A binder for this site has to grip a surface that offers few large side chains. Much of it is glycine, alanine and proline, with backbone groups open to hydrogen bonding, a few aromatic rings and a scattering of charges. The chemical problem is to cover the nonpolar patches without leaving the polar groups between them unpaired.

The target is an RlpA-like double-psi beta-barrel domain-containing protein from Steinernema: MFTFLCGVHIEQEQDGDFTYYNDAGFGACGDPIDAATEDLVAVSYEWFSTDEFPNPNNDPVCKNVCVTVSYGGKSITVPVKDKCPSCNKHHLDLSQSAFQQLADLDVGHVYGAKFTFVYCYKNV

The starting binder is an antibody Fv: VH: QVQLQQSGAELVRAGSSVKMSCKASGYNFTYYQMNWVKQRPGQGLEWIGYIFPYNGRTSYNEKFKGKTTLTVDRSSSTAYMQLRSLTSEDAAVYFCARLPRGDGGSRSSGMGSWGQGTTLTVSS VL: DIQMTQTTSSLSASLGDRVTISCRASQDVSNFLNWYQQKPDGTVKLLIYYADTLESGVPSRFSGSGSGTDYSLTISNLEHEDIATYFCQQKYNEPYTFGGGTKLEIK

Backbone model:
Amino acid sequence: MFTFLCGVHIEQEQDGDFTYYNDAGFGACGDPIDAATEDLVAVSYEWFSTDEFPNPNNDPVCKNVCVTVSYGGKSITVPVKDKCPSCNKHHLDLSQSAFQQLADLDVGHVYGAKFTFVYCYKNV
Amino acid sequence: QVQLQQSGAELVRAGSSVKMSCKASGYNFTYYQMNWVKQRPGQGLEWIGYIFPYNGRTSYNEKFKGKTTLTVDRSSSTAYMQLRSLTSEDAAVYFCARLPRGDGGSRSSGMGSWGQGTTLTVSS
Amino acid sequence: DIQMTQTTSSLSASLGDRVTISCRASQDVSNFLNWYQQKPDGTVKLLIYYADTLESGVPSRFSGSGSGTDYSLTISNLEHEDIATYFCQQKYNEPYTFGGGTKLEIK
């Protein structure tokens, strides 16, 4: 049984692909981030409900939401901290440190992954 | 309104160092990257790097590593750029430019506010 | 490094004209592409960010278009104040490289 949260399908596994980025600044979810060294993900703008939450800091996709990414027999879980304006729904932009856990940076863009939105903390 | 006031023109001997400043006003200095850009006559614009004043994290164009050091003084809302071992190649106008926080974090933003530039002349 | 090419280094046009300035990236930059104006006095201002989003306070006669590797800045109804050099910049990956610039003159 799946739980829905403002367009995010918690625990529904999806096909996807991922790239990485590594800049520092404030992420769309309102936290200071360093994508070079912190495990995190920027998810597609399509997961944000911009009409209802014009300030993305307040979007439920930023609140206690993580993504579990599986590729090549490996799996990681990272918090949603940012928005990817160039990504379709199936494209994740992982922090560099998160990407390195799944693939070599030289690959640049990994296809044939699976990902699932999950709560970061289990008492939801 | 956002203002970036850069220090005055510099005339410095080859082989020595220079430190120029960019004083910010009209916004919360720590929330936004400060970028630096070089312009030599006839060569257009070159991105040098940025500093994120919140935590001092820097990122440099590899071409300028070893040549430049970016720092901030948060209490005076001032960013600094030091150039060392000056040569005629370093003679240029140098700009500071603020990267505003947009809806998609800092990644989708352009440098919206620029200082007036500091002219560096290098003597032999 | 991603190379940004503006093949036209200089261009002349008349008041009221519509001009298009091209910018090509050496790889897909996914609309992380900005346009800047540098006036003859050296002042620089952002015109367009994220390929086609107009910066606040910029006249609507400026517009951006393109995707992937090919981007354009269009200026409609040219005015004297548009005498400037125009630079594209990619912000997809560091280093955030600029095009060589296109100098616009009004004849």

Binder residues carry the prefix H: for the heavy chain or L: for the light chain, and target residues carry none. Numbering is sequential along each chain and follows no antibody scheme. Every structure and outcome here is a computational prediction, untested by experiment.

At the start, CDR-H1 and CDR-H2 cover Ala24, Gly25, Phe26 and Pro32, with H:Arg57 forming a salt bridge to Asp34. CDR-H3 reaches Tyr21, Phe26, Asn57, Lys83 and Asp93, while the light chain meets the loop at Pro85 and Ser86. This design is the first running best.

In this binder, H:Y32H is predicted to leave binding about the same. Neither the tyrosine nor the histidine at this CDR-H1 position holds a steady contact with the target. Elsewhere, H:Ser106 gains a backbone hydrogen bond with Phe26 and L:Phe32 stops packing on Ser86, changes that may offset each other. The running best stays.

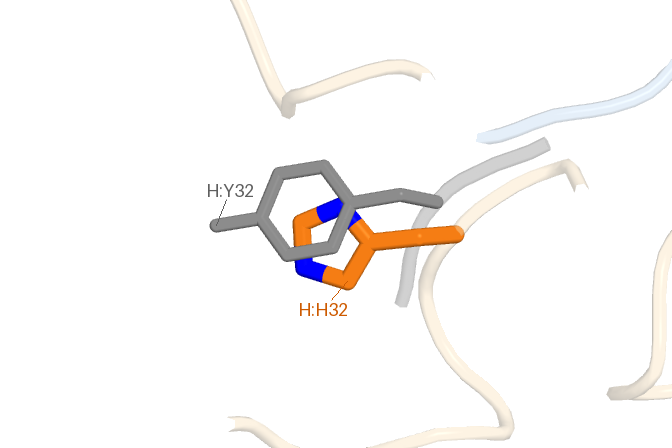
H:Y32H, with no target residue near enough to draw; close-ups show the old side chain in gray, the new in orange and target residues in blue. Throughout, dashed lines are the polar contacts of just the one model drawn; some don't hold up in repeat predictions, and the text doesn't count them.

If this binder is edited by H:G104R, it is expected to bind more strongly. The CDR-H3 glycine only grazes Ala28, Asp82 and Lys83, and the arginine only grazes Lys83 and Pro85. No salt bridge or hydrogen bond appears, so the contacts do not explain the gain. The variant becomes the running best.

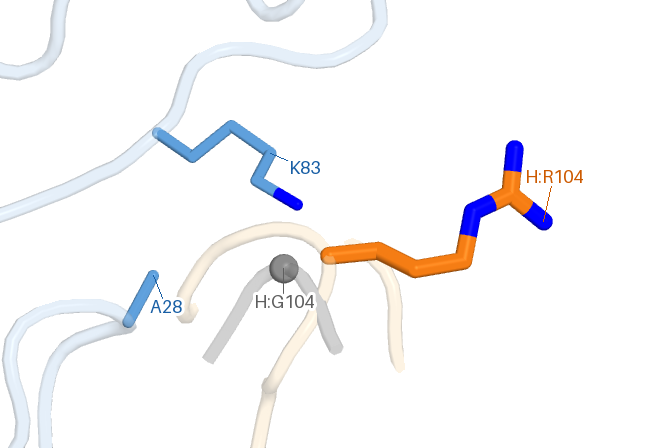
H:G104R beside Ala28 and Lys83.

Against the running best, the H:Y31G + H:S106D variant loses heavily on predicted affinity. Glycine in CDR-H1 gives up nearly all of the tyrosine's packing on Phe26. In CDR-H3, the serine's hydrogen bonds to Asp82 give way to one from aspartate to the Phe26 backbone. The pose shifts, and CDR-H2 loses contacts with Asn22 and Ala24. Lost packing and repulsion from Asp82 are both plausible causes, and the pair is dropped.

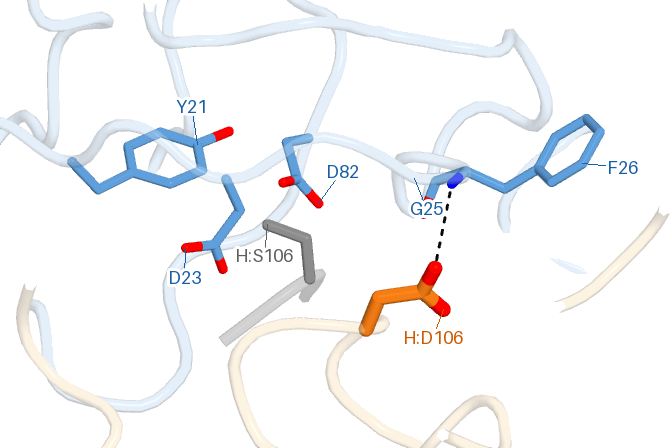
H:S106D among Tyr21, Asp23, Gly25, Phe26 and Asp82.

For H:Y31F + H:R104T, the predicted outcome is a large loss of affinity. Phenylalanine packs on Phe26 as tyrosine does, and threonine, like arginine, makes only glancing contact around Lys83 and Pro85. H:Asp103 even gains packing on Pro56. These contacts do not account for the loss, and neither edit can be singled out. Both are discarded.

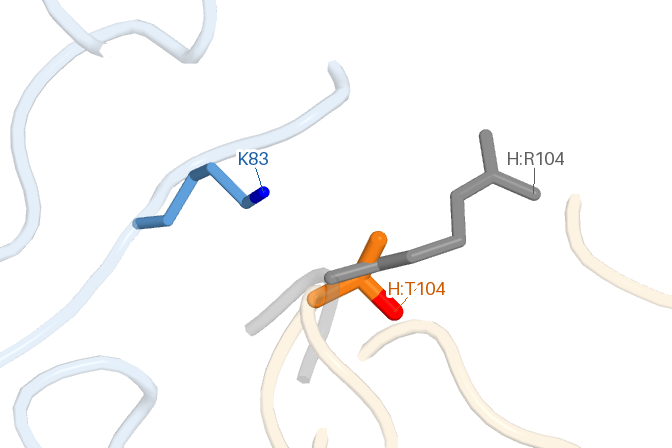
H:R104T near Lys83.

In silico, the H:G102L variant's affinity declines relative to the running best. The CDR-H3 glycine lies lightly against Phe26, Gly27 and Ala28, whereas leucine packs on Ala24 and Gly25 and makes a backbone hydrogen bond with Phe26. More contact is evidently not enough. Perhaps the loop needs glycine's conformational freedom here, and the glycine stays.

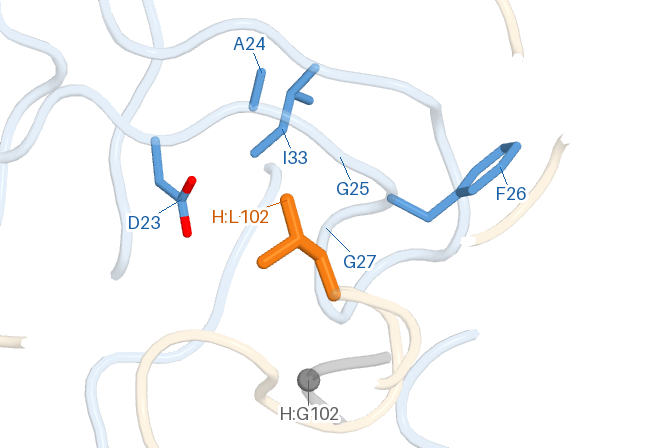
H:G102L beside the stretch from Asp23 to Gly27, and Ile33.

Introduced into the running best, H:F52E produces a large predicted loss in binding. The CDR-H2 phenylalanine covers Ala24, Gly25, Phe26 and Pro32, a largely nonpolar patch. With glutamate, the binder cannot be placed reliably on the target. The likely reason is that a charge, costly to strip of water, replaces a ring well suited to that surface. The edit is rejected.

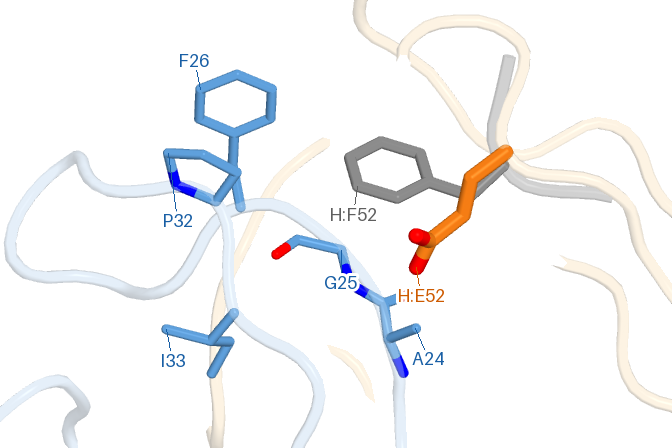
H:F52E laid onto the earlier design's pose, with Ala24, Gly25, Phe26, Pro32 and Ile33.

In this binder, H:Y31V + L:F32Y is predicted to boost binding. Valine keeps the packing on Phe26 and also reaches Pro32. In CDR-L1, phenylalanine packs on Ser86 alone, while tyrosine packs on both Pro85 and Ser86 and hydrogen bonds to the serine. H:Ser106 also gains a backbone hydrogen bond with Phe26. Either edit could contribute, and both enter the running best.

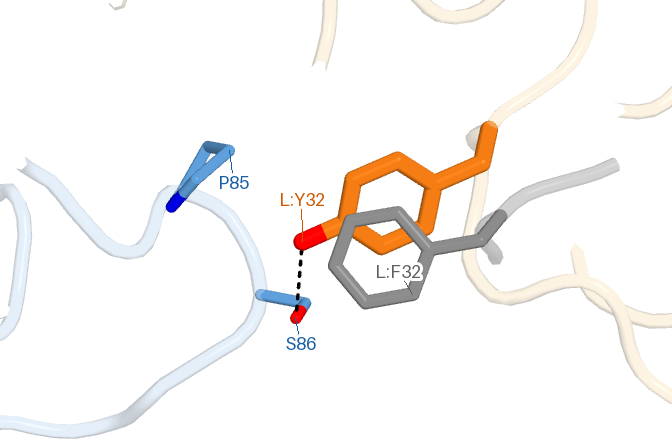
L:F32Y against Pro85 and Ser86.

If this binder is edited by L:Y32F, it is expected to bind far less strongly. The ring still packs on Pro85 and Ser86, but the hydrogen bond to Ser86 disappears, and a new backbone bond from H:Asp103 to Lys83 does not compensate. Because only the hydroxyl is removed, this reversal points to it as an important part of the preceding gain. L:Tyr32 is retained.

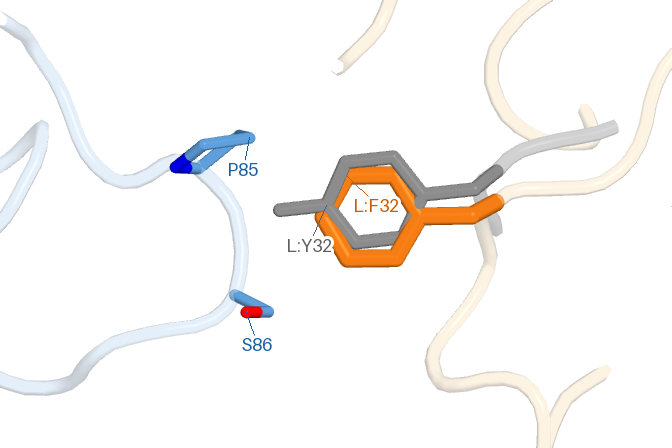
L:Y32F against Pro85 and Ser86.

Against the running best, the H:Y54S + H:R101T variant loses by a wide margin on predicted affinity. H:Tyr54 in CDR-H2 packs on Pro32. H:Arg101 in CDR-H3 packs on Phe26 and Pro56 and hydrogen bonds to Asn57 and the Ala28 backbone. Neither replacement keeps a steady contact, probably for lack of reach. CDR-H2 also loosens around Ala24 and Gly25, although H:Arg107 and L:Lys91 pick up Asp23. Neither edit is kept.

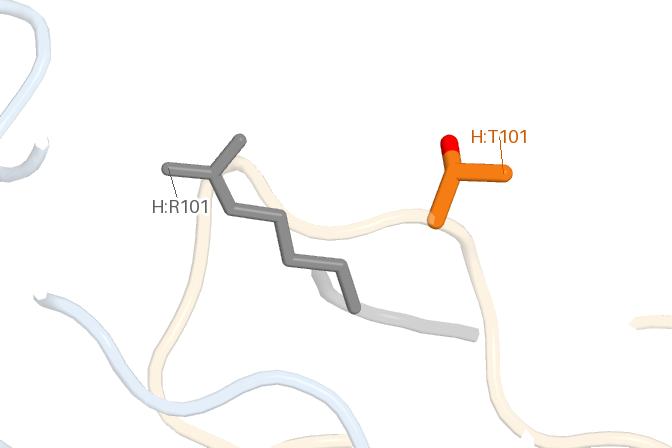
H:R101T, with the old binder laid onto the new pose and no target residue near enough to draw.

For H:R104G, the predicted outcome is a gain of affinity. The arginine, which by now packs on Lys83 and Pro85, reverts to a glycine that just brushes these residues, Ala28 and Asp82. H:Ser106 gains packing on Gly25. The opposite edit was favored earlier, so the preference here may depend on the two edits adopted since, though the contacts do not show how. This variant becomes the running best.

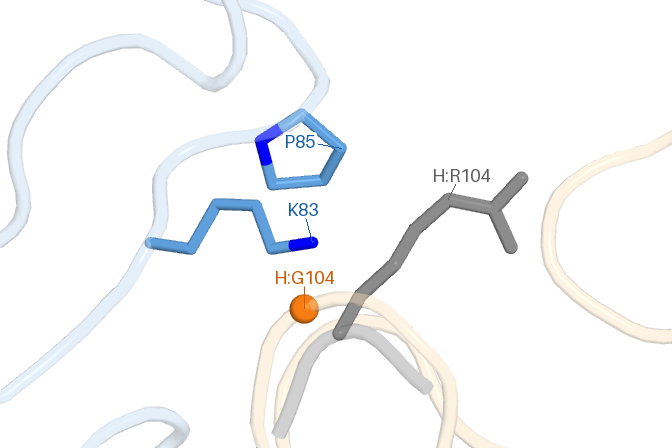
H:R104G beside Lys83 and Pro85.

In silico, the affinity of the H:N55Q + L:S30N variant falls far below that of the running best. H:Asn55 in CDR-H2 hydrogen bonds to Asp34, while L:Ser30 in CDR-L1 hardly meets Ser86. The variant has no dependable docked structure. Glutamine's extra methylene could misplace the amide, but the light-chain edit may share responsibility. Both are set aside.

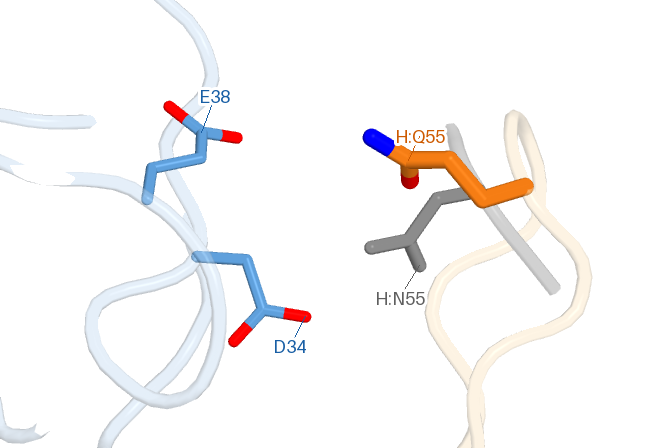
H:N55Q laid onto the earlier design's pose, with Asp34 and Glu38.

Introduced into the running best, L:Y32A + L:Y50V produces a large loss in computed binding. Alanine gives up the tyrosine's packing on Pro85 and Ser86 and its hydrogen bond. Valine in CDR-L2 still packs on Pro85 but cannot hydrogen bond to the backbone of that loop. H:Arg101 also loses its bonds to Ala28 and Asn57, suggesting that the light chain helps hold CDR-H3 in place. Both tyrosines stay.

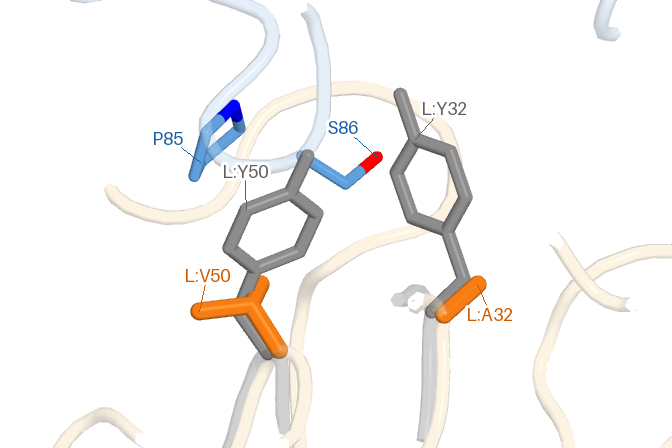
L:Y32A + L:Y50V at Pro85 and Ser86, with the old binder laid onto the new pose.

In this binder, H:G105P is predicted to reduce binding sharply. The CDR-H3 glycine skims Phe26, Ala28 and Asp82, and proline skims Asp82, Lys83 and Pro85. The clearer losses lie elsewhere: H:Val31 leaves Pro32, H:Tyr32 loses the packing it now has on Phe26, and H:Asn55 releases Asp34. Proline's restricted backbone may reshape the loop and disturb the wider fit. The edit is dropped.

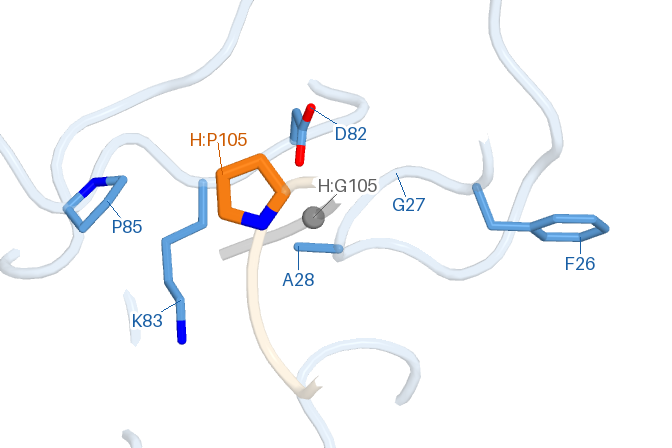
H:G105P between the Phe26 to Ala28 stretch and Asp82, Lys83 and Pro85.

If this binder is edited by H:V31M + H:R101F, it is expected to bind much less strongly. Methionine keeps the packing on Phe26 but loses valine's backbone hydrogen bond there and its contact with Pro32. Phenylalanine also packs on Phe26, yet cannot replace arginine's hydrogen bonds to the Gly27 and Ala28 backbone and to the target's Asn55 and Asn57. Extra CDR-H2 packing on Phe26 apparently cannot repay these losses. The pair is discarded.

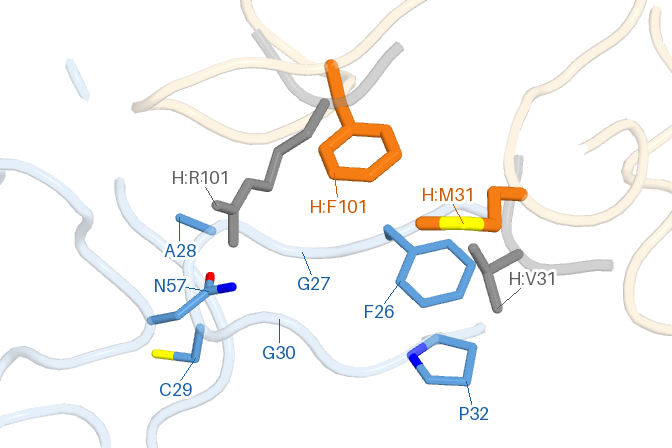
H:V31M + H:R101F with Phe26 to Gly30, Pro32 and Asn57.

Against the running best, the H:S106W + L:S30T variant loses substantially on predicted affinity. Tryptophan extends the serine's packing from Gly25 to Phe26, while threonine, like the serine it replaces, scarcely reaches Ser86. H:Phe52 and H:Tyr54 gain contact with Phe26, but the links from H:Val31 to Pro32, H:Tyr32 to Phe26 and H:Asn55 to Asp34 break. The bulky indole may displace the binder, though its effect is not isolated. The running best stays.

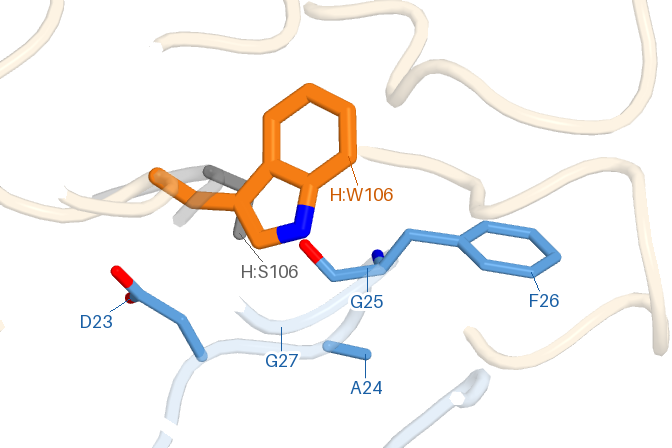
H:S106W beside the stretch from Asp23 to Gly27.

For H:Y50R + L:Y32D, the predicted outcome is a steep loss of affinity. H:Tyr50 in CDR-H2 packs on Ala24, and L:Tyr32 holds Pro85 and Ser86. With both rings exchanged for charged groups, no trustworthy binding arrangement emerges. The result fits the other losses on replacing L:Tyr32, so it says little about H:Tyr50 alone. Neither edit is carried forward.

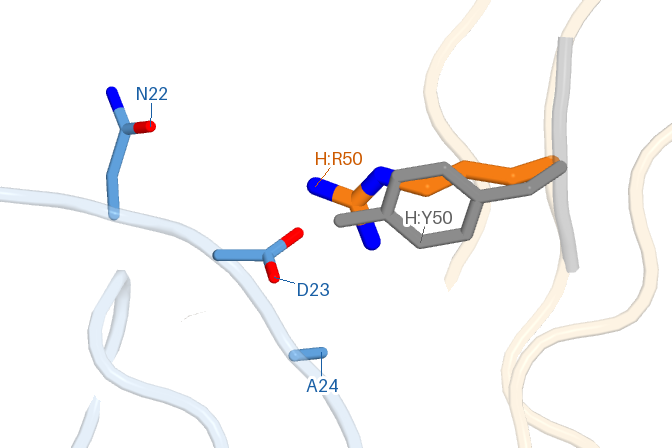
H:Y50R laid onto the earlier design's pose, with Asn22, Asp23 and Ala24.

In silico, the H:Q33Y variant's affinity declines steeply relative to the running best. The CDR-H1 glutamine packs on Ala24 and hydrogen bonds to its backbone and to Asp23. With tyrosine, the placement of the binder becomes uncertain. A rigid ring probably cannot fit where the slender amide does or reproduce its bonds. The glutamine stays.

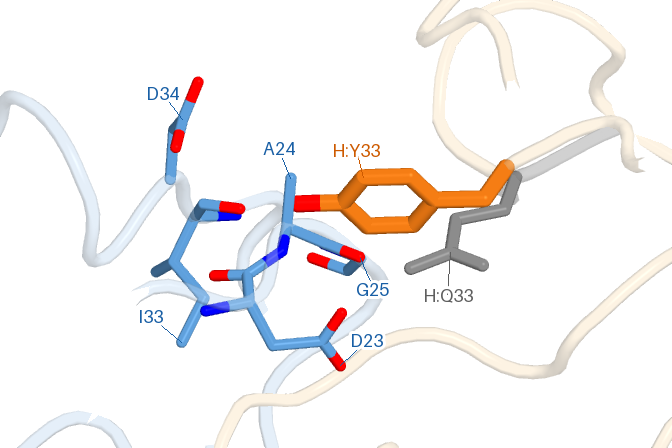
H:Q33Y laid onto the earlier design's pose, with Asp23, Ala24, Gly25, Ile33 and Asp34.

The best design overall carries H:Y31V + L:F32Y, with H:Gly104 restored. It is predicted to bind far better than the start, and its interface is modelled with confidence.

Its sequence is: VH: QVQLQQSGAELVRAGSSVKMSCKASGYNFTVYQMNWVKQRPGQGLEWIGYIFPYNGRTSYNEKFKGKTTLTVDRSSSTAYMQLRSLTSEDAAVYFCARLPRGDGGSRSSGMGSWGQGTTLTVSS VL: DIQMTQTTSSLSASLGDRVTISCRASQDVSNYLNWYQQKPDGTVKLLIYYADTLESGVPSRFSGSGSGTDYSLTISNLEHEDIATYFCQQKYNEPYTFGGGTKLEIK

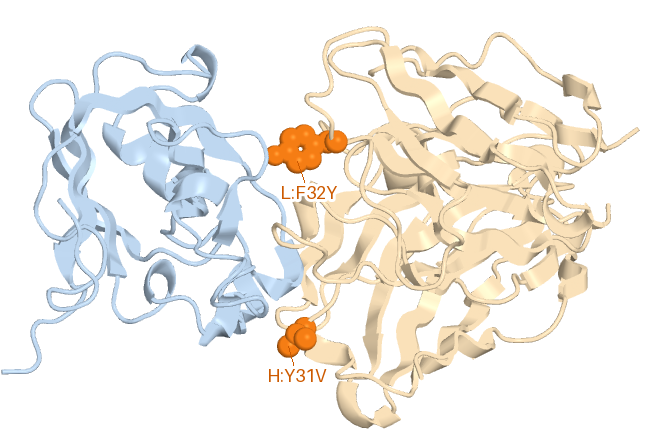
The final complex, with the target in pale blue, the binder in pale orange and side chains that differ from the start as orange spheres.

The predictions favor nonpolar cover over the stretch from Ala24 to Phe26 and over Pro32. H:Phe52 supplies the central ring, supported by H:Tyr50, H:Tyr54, H:Tyr32 and the compact H:Val31, although the valine's own benefit is never isolated. At Pro85 and Ser86 they favor rings that also hydrogen bond, as L:Tyr32 and L:Tyr50 do, with the clearest evidence for the L:Tyr32 hydroxyl.

Around this packing, the favored design places polar side chains of the right reach. H:Gln33 pairs with Asp23 and Ala24, H:Asn55 with Asp34, and H:Arg101 with the Gly27 and Ala28 backbone and the target's Asn55 and Asn57. H:Arg57 and H:Arg107 form salt bridges with Asp34 and Asp93, though neither is tested by an edit.

The predictions argue against a negative charge in place of H:Phe52, a bulky ring in place of H:Gln33, and trading hydrogen bonds for packing alone. In CDR-H3 they favor keeping H:Gly102, H:Gly105 and probably the small H:Ser106, while the choice at H:Gly104 seems to depend on the rest of the binder.